# Reading the interface between a minibinder and an archaeal nucleotidyltransferase

The starting design is an 85-residue helical minibinder, modelled against a nucleotidyltransferase from Archaea, or possibly one domain of it. Every structure and binding effect here is computed, not measured.

Target sequence: MGKKVLASGAFELIHPGHLRFLEEAKKLGGEGSKLIVVVARDETIRRRKGRDPILGEESRRYIVSKLKPVDEAILGFTPLSFEKIIEIVKPDLVVFGYDQSDLMESFLKFIKDRGLKIEVARVGKYSSSEPCSTSELIDRAMRILKPRASSESDTLD

Starting binder sequence: SKEVEELIYKELGKPFNGQNRAFEAKSEKEKKKIFKKALKQYKRAIRKLEKAKKNSDDPEEVEELELFIWQAYIFVAAILEYLKN

In silico complex, binder last:
Amino acid sequence: MGKKVLASGAFELIHPGHLRFLEEAKKLGGEGSKLIVVVARDETIRRRKGRDPILGEESRRYIVSKLKPVDEAILGFTPLSFEKIIEIVKPDLVVFGYDQSDLMESFLKFIKDRGLKIEVARVGKYSSSEPCSTSELIDRAMRILKPRASSESDTLD
Amino acid sequence: SKEVEELIYKELGKPFNGQNRAFEAKSEKEKKKIFKKALKQYKRAIRKLEKAKKNSDDPEEVEELELFIWQAYIFVAAILEYLKN
Repeated sequence: MGKKVLASGAFELIHPGHLRFLEEAKKLGGEGSKLIVVVARDETIRRRKGRDPILGEESRRYIVSKLKPVDEAILGFTPLSFEKIIEIVKPDLVVFGYDQSDLMESFLKFIKDRGLKIEVARVGKYSSSEPCSTSELIDRAMRILKPRASSESDTLD
Repeated sequence: SKEVEELIYKELGKPFNGQNRAFEAKSEKEKKKIFKKALKQYKRAIRKLEKAKKNSDDPEEVEELELFIWQAYIFVAAILEYLKN
């Protein structure tokens, strides 16, 4: 049985850095791992950033759930609850991004205070070195989102 | 720039809002109707954003436009997948 890996984020926009973050999180779980991603609720984003997100939480959750490394995407809680998330997901490993230091420190304190034995890891920053062409972006989007089998949607061509 | 951000919100706001509303639709028929309208709106938005990208001399503007064009294509692909099933 592979490790359950938990990652989180707002995922207001999906760019190559997000994809690399999720790929690395899945990889850290090892062979047969499951990556469950917690997507921030709209209210969480409003409180933290003082603005509405561009896309609603279910739209963001849906897109994240269709990314190749992601096995499941769920909505987070407002207010934030490590206890509820751990109870639902039961992760073996929790992975934080380079820009999640405060969240990681809060989580580490939470598991220490409760005597929980959960692995914690952090993924470094990824950046695109060059913009992708429009054709390459389409190819990547189709690979990430489309099922392996062809379909009969010729009305949009 | 502020002008590019306004264009992005103007052109992508409607299909983003439509997609958000589709997840609240009470029937599959209504959801698919909303998605088909959003596809047309995404096609228009992509054309306008690509034009703005071609006309921009600012690398940061170009990068932001590419990100939102990328996002629009991702949603187009997701909607097409949904409509085929």

The binder's third helix supplies most of the interface. Its Leu67, Phe68 and Gln71 gather around target Leu13, its Ile74 meets target Ile14, and its Trp70 lies against a target helix. From the binder's first helix, Phe16, Asn20 and Phe23 follow the target from Ile54 to Tyr62.

Each variant is made from the template, meaning the best design so far, and compared with it. All changes are in the binder.

## The third helix and its surroundings

Does binding go down after W70L and Y73K?

Prediction: Yes, it goes down. Binder Trp70 hydrogen-bonds to the backbone of target Ile14 and covers target Leu137, Arg140 and Ile144, while binder Tyr73 rests on target Thr134 and Ile138. The variant cannot be placed reliably, so lost aromatic packing is only a possible cause.

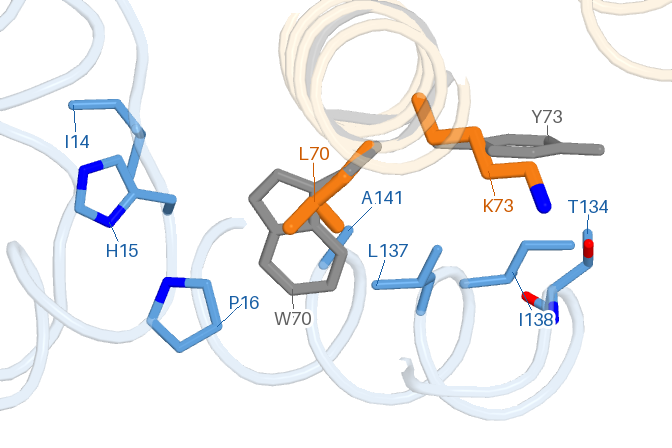
W70L and Y73K overlaid on the template's pose near target Ile14, Thr134 and Leu137, with old side chains gray, new ones orange and target residues blue. Dashes in these pictures mark polar contacts in a single prediction; the discussion ignores those that don't recur across predictions.

Do Y9F and Y73K damage the interface?

Prediction: Yes, binding likely suffers. Binder Tyr9, which only grazes target Ile54, loses its hydroxyl, and a flexible, charged chain again replaces the ring at 73. Suspicion falls on the repeated Y73K, but it is never tested alone, and no dependable pose emerges.

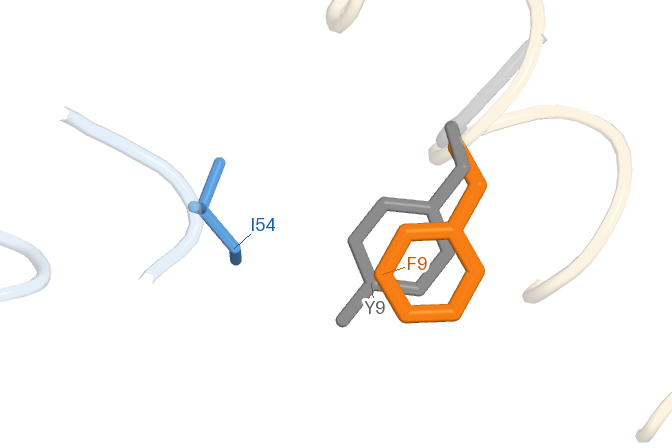
Y9F overlaid on the template's pose beside target Ile54.

Would the binder bind better or worse after F68V and Y82R?

Prediction: Worse, apparently. Binder Phe68 presses against target Leu13 and Ile54, whereas binder Tyr82 just brushes target Tyr62. Valine may be too short to span that greasy pair, though the new contacts are uncertain and the arginine could also matter.

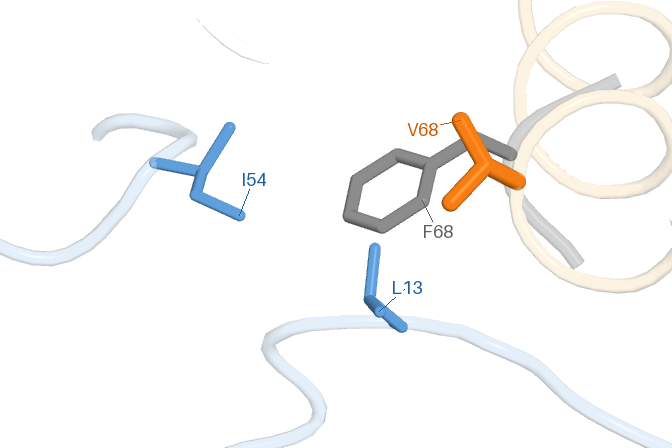
F68V superimposed on the template's pose, with target Leu13 and Ile54.

Before W70V and L80M go on the order sheet, do they hurt binding?

Prediction: Yes, binding suffers. Binder Leu80 has no consistent target partner. Valine at 70 offers neither tryptophan's broad face nor its hydrogen-bond donor, a plausible cost that the unsettled model cannot confirm.

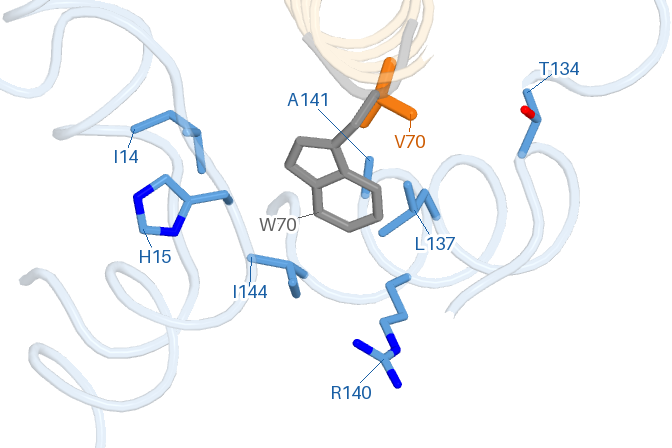
W70V among target Ile14, Leu137, Arg140 and Ile144.

Is the variant with K43I and L80I a stronger binder?

Prediction: No, it is weaker. Neither original residue steadily touches the target, and the variant's placement is unclear. The contacts do not explain this result.

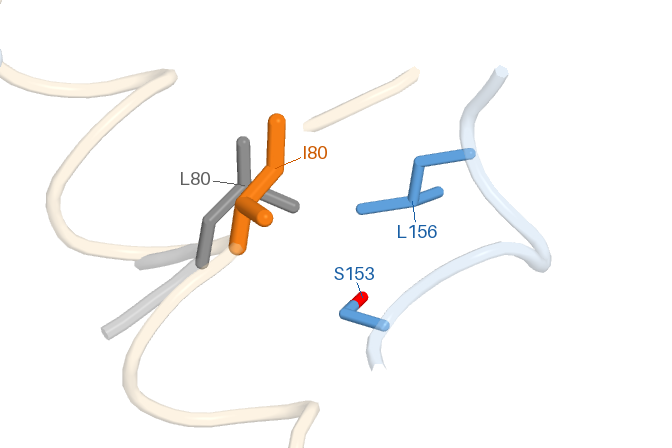
L80I overlaid on the template's pose, with target Ser153 and Leu156.

Are L67Y and I74F a help, a hindrance, or neither?

Prediction: A hindrance. Binder Leu67 sits against target Leu13 and His15, and binder Ile74 against target Ile14. Larger rings might crowd this loop, although there is no trustworthy structure to show a clash.

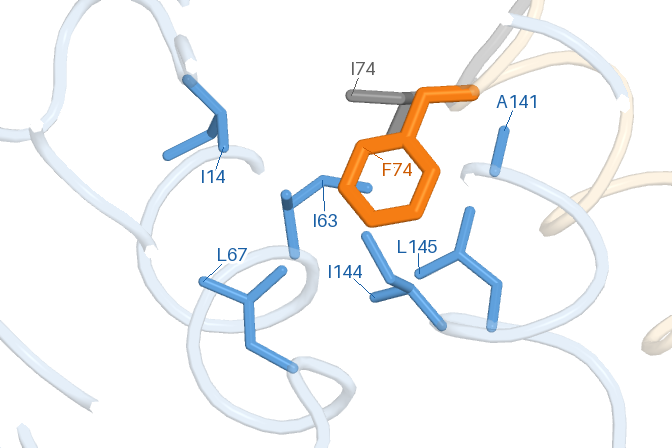
I74F superimposed on the template's pose, with target Ile14, Ile63 and Leu145.

Does binding drop after L67E and Y82N?

Prediction: Yes, it drops. Glutamate puts a charge where leucine meets target Leu13, and asparagine removes the ring that skims target Tyr62. Taking water away from a charge is costly, which may contribute, but the variant's pose remains unresolved.

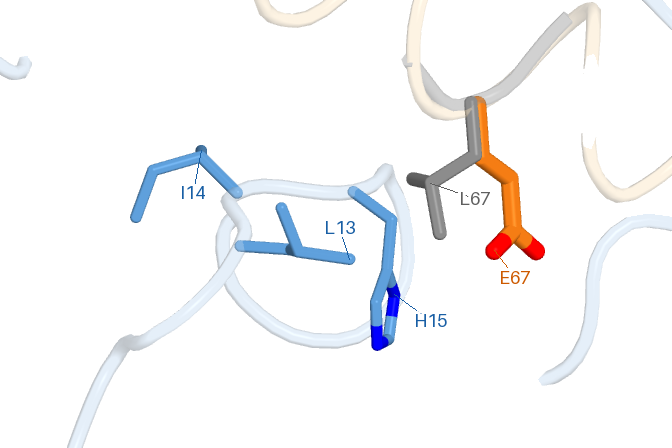
L67E overlaid on the template's pose beside target Leu13, Ile14 and His15.

Would A77W and A78M harm the interface?

Prediction: No, binding likely holds. Binder Ala77 contacts target Leu145, and binder Ala78 lightly touches target Tyr62, Ile63 and Leu145. With no reliable placement, it is unclear how so much added bulk is tolerated. The template stays as it is.

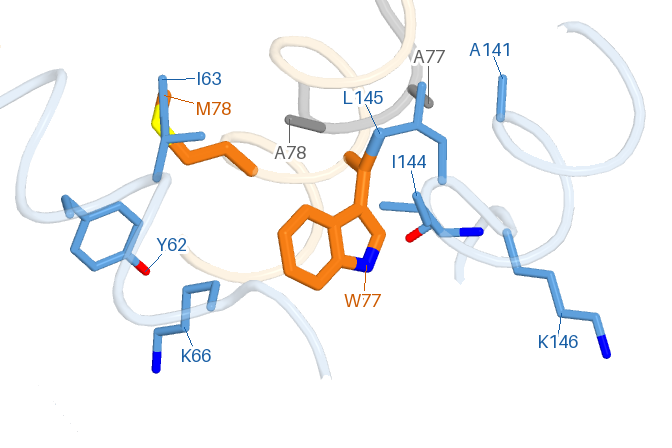
A77W and A78M among target Tyr62, Ile63 and Leu145.

Is binding better or worse with L67T and W70V?

Prediction: Worse, it seems. Both side chains shrink, potentially uncovering target Leu13 and the helix around target Leu137. That inference rests on the old contacts alone, since the new ones cannot be assigned.

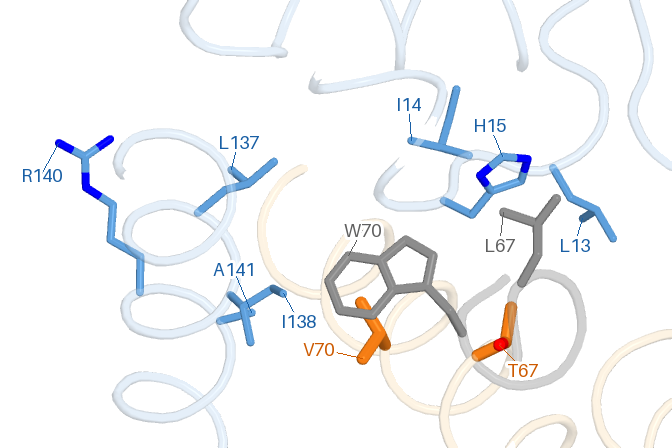
L67T and W70V near target Leu13, His15 and Leu137.

Suppose we order F75M with A77L: does that hurt binding?

Prediction: Yes, it hurts. Binder Phe75 lies on target Leu55 and Ile63, and binder Ala77 on target Leu145. Both replacements are hydrophobic, so greasiness alone appears insufficient, but the pose is too uncertain to say more. The starting design is still the template.

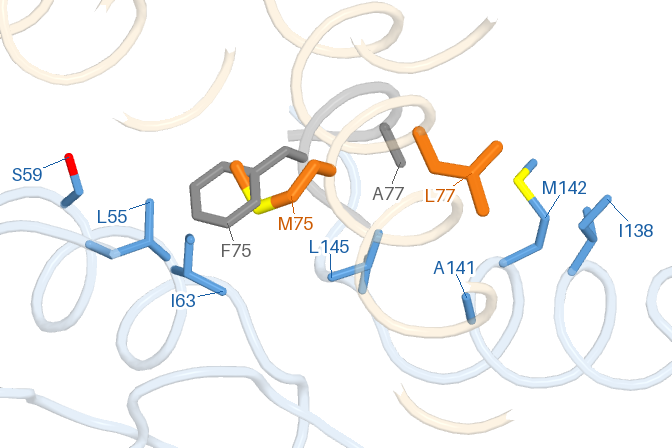
F75M and A77L with target Leu55, Ile63 and Leu145.

Do Q71N and F75I make a stronger binder?

Prediction: Yes, far stronger. Binder Asn71 keeps glutamine's contact with target Leu13, adds packing against target Ile14 and hydrogen-bonds to that residue's backbone. Binder Ile75 retains target Ile63 but gives up Leu55. Elsewhere, binder Glu50 and Lys84 gain packing against target Thr134 and Arg148, respectively.

The shorter amide may be the length this loop needs, and the smaller residue at 75 may let the helix settle, but their effects cannot be separated. Both changes enter the template.

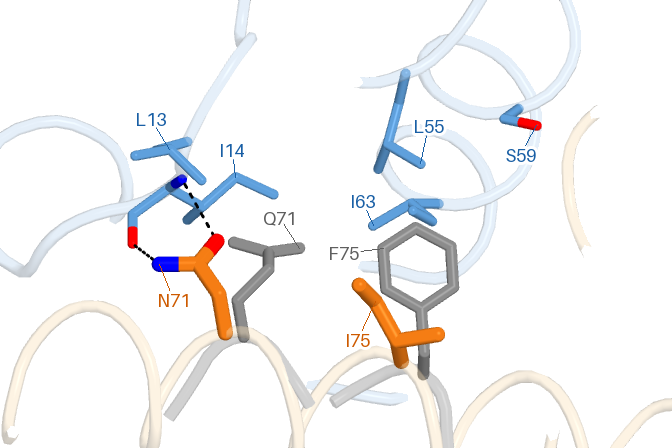
Q71N and F75I with target Leu13, Ile14, Leu55 and Ile63.

What is your verdict on W70F with E81D: help, hindrance, or neither?

Prediction: A help. In this template, binder Trp70 touches target Ile14, His15, Pro16, Leu19, Leu137 and Arg140, without its original hydrogen bond. Phenylalanine releases Leu137 and Arg140 and keeps the rest, suggesting that a smaller ring suffices.

Binder Asp81 forms a salt bridge with target Lys66, replacing glutamate's contact with target Arg148, which binder Lys84 also leaves. Either change could account for the gain, and both are carried forward.

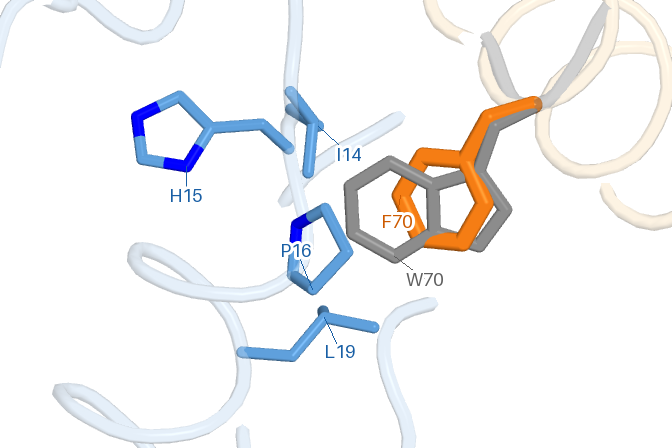
W70F by target Ile14, His15, Pro16 and Leu19, with the old binder laid onto the new pose.

## The first helix and its neighbours

Does binding fall after N20K?

Prediction: Yes, it falls sharply. Binder Asn20 hydrogen-bonds to target Ser59 and to the backbone of target Ile54 and Gly56, while nestling against Leu55. Lysine keeps only a faint touch on Ser59, and the binder shifts. This lone change suggests that the compact amide, able both to donate and to accept hydrogen bonds, anchors the helix. Asn20 stays.

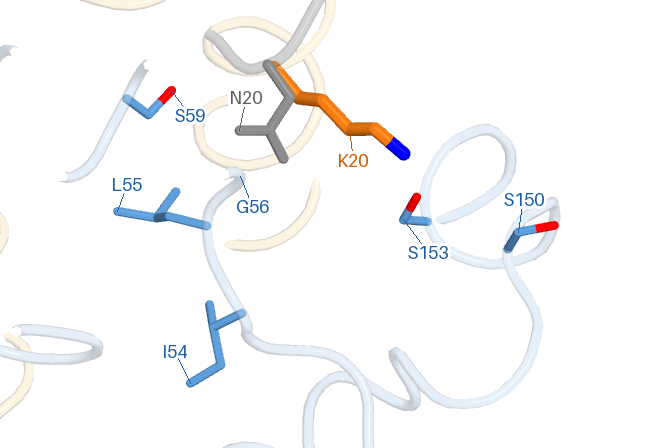
N20K beside target Ile54, Leu55, Gly56 and Ser59.

Can you tell whether Y9L damages the interface?

Prediction: It likely benefits binding instead. Binder Tyr9 now skims target Ile144 and Leu145 rather than Ile54, a sign that the binder sits differently than at the start. Leucine makes firmer contact, with target Leu145 and Pro147, probably because its branched, nonpolar tip fits this patch better. Y9L joins the template.

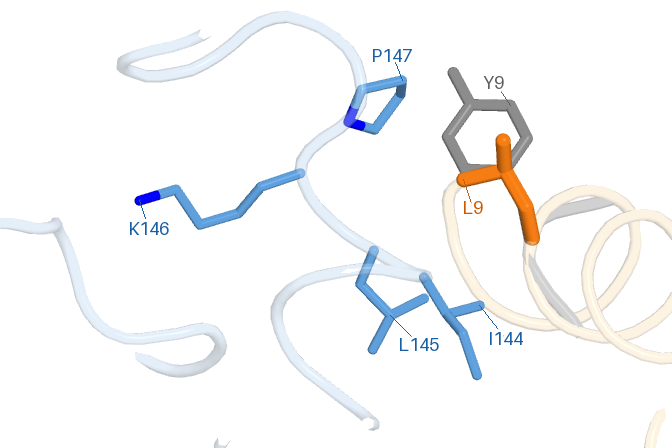
Y9L near target Ile144, Leu145 and Pro147.

Would binding be better or worse after L9V and F16L?

Prediction: Much worse, apparently. Binder Val9 loses its hold on target Leu145 and Pro147. Binder Leu16 still meets target Ile54 and Leu55 but, unlike phenylalanine, misses Leu145.

The pose moves: binder Glu5 and Ile8 leave target Ile144, and binder Asn20 loses its bond to target Ile54. New contacts from binder Phe70 to target Leu137 and binder Tyr73 to target Ile138 do not compensate. Reach seems to matter at one or both positions, and neither change is kept.

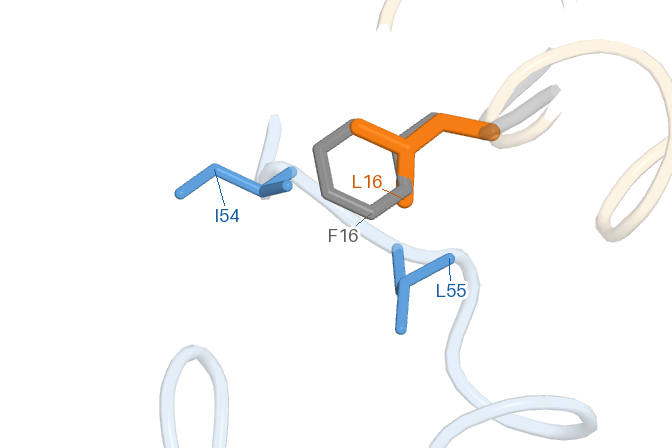
F16L beside target Ile54 and Leu55, with the old binder laid onto the new pose.

Before we order Q19N with E64L, does the pair hurt binding?

Prediction: No, it actually helps. Binder Gln19 only brushes target Leu55, Ser59 and Ile63, whereas Asn19 hydrogen-bonds to Ser59 through its own backbone. Binder Leu64 gives up glutamate's salt bridge to target Arg140, keeps Ile144 and adds Ala141. Nonpolar packing may repay the lost charge pair, though the new hydrogen bond could contribute too. The template takes both changes.

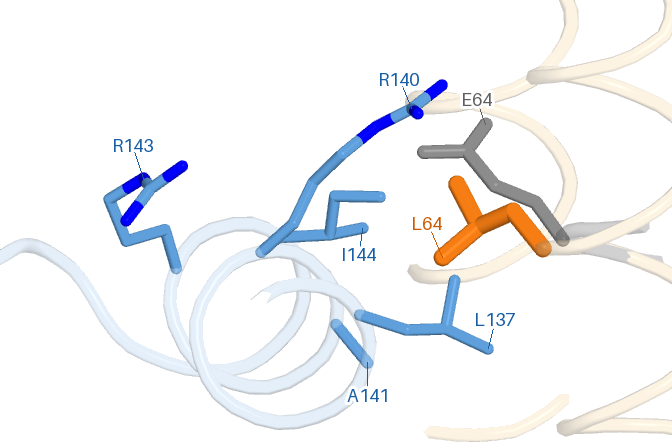
E64L among target Arg140, Ala141 and Ile144.

## The target loop around Ile14

Is the N71K variant a stronger binder?

Prediction: No, it is far weaker. Binder Asn71 fits against target Leu13 and Ile14 and bonds to the latter's backbone, while the lysine variant finds no convincing pose. A long, charged chain probably cannot reproduce that close fit, which agrees with glutamine also lacking the bond. Asn71 is retained.

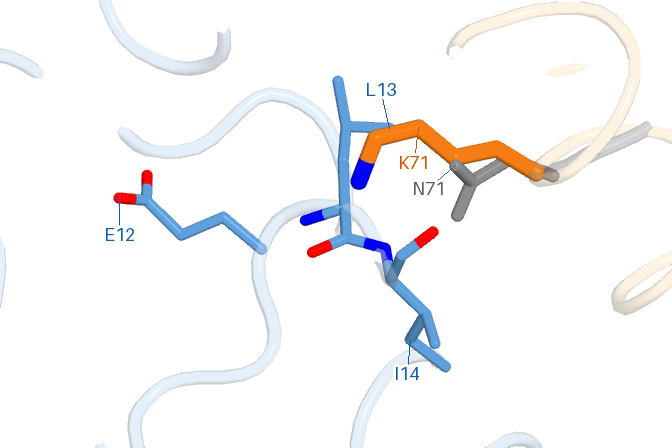
N71K overlaid on the template's pose near target Glu12, Leu13 and Ile14.

## The whole interface

The best design carries Y9L, Q19N, E64L, W70F, Q71N, F75I and E81D. It is predicted to bind far better than the start, and its interface is modelled with confidence.

Final binder sequence: SKEVEELILKELGKPFNGNNRAFEAKSEKEKKKIFKKALKQYKRAIRKLEKAKKNSDDPEEVELLELFIFNAYIIVAAILDYLKN

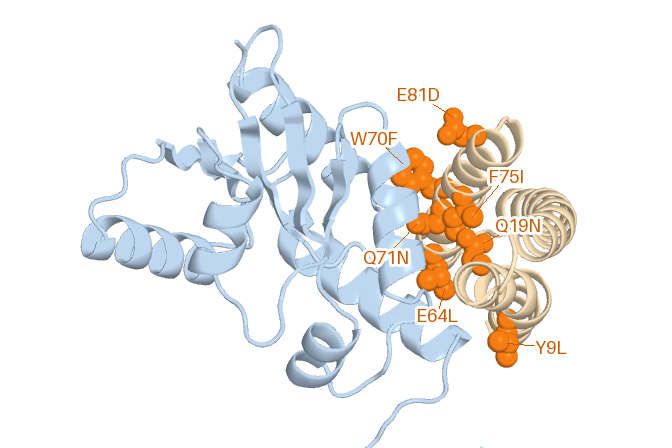
The final complex, with the target pale blue, the binder pale orange and side chains that differ from the start as orange spheres.

So what does this target want? The predictions favor short amides that hydrogen-bond to its loop backbones: binder Asn20 at target Ile54 and Gly56, and binder Asn71 at target Ile14.

Around these anchors, they favor hydrophobic side chains of suitable reach. On the binder's first helix, Leu9 and Phe16 share target Leu145, and Phe23 rests on target Tyr62. On the third, Leu67, Phe68, Phe70 and Ile74 cover the target from Leu13 to Leu19, Leu64 meets target Ala141 and Ile144, and Ile75 meets target Ile63. Acidic residues flank this stretch, pairing binder Glu60 with target Arg140 and binder Asp81 with target Lys66. Among these surrounding positions, only Leu9 is supported by a change made alone.

The predictions argue most clearly against lysine at binder position 20 or 71. Less certainly, because the changes come in pairs, they discourage shortening Leu9 and Phe16 together, giving up the aromatic rings at 68, 70 or 73, and putting a polar or charged side chain at 67.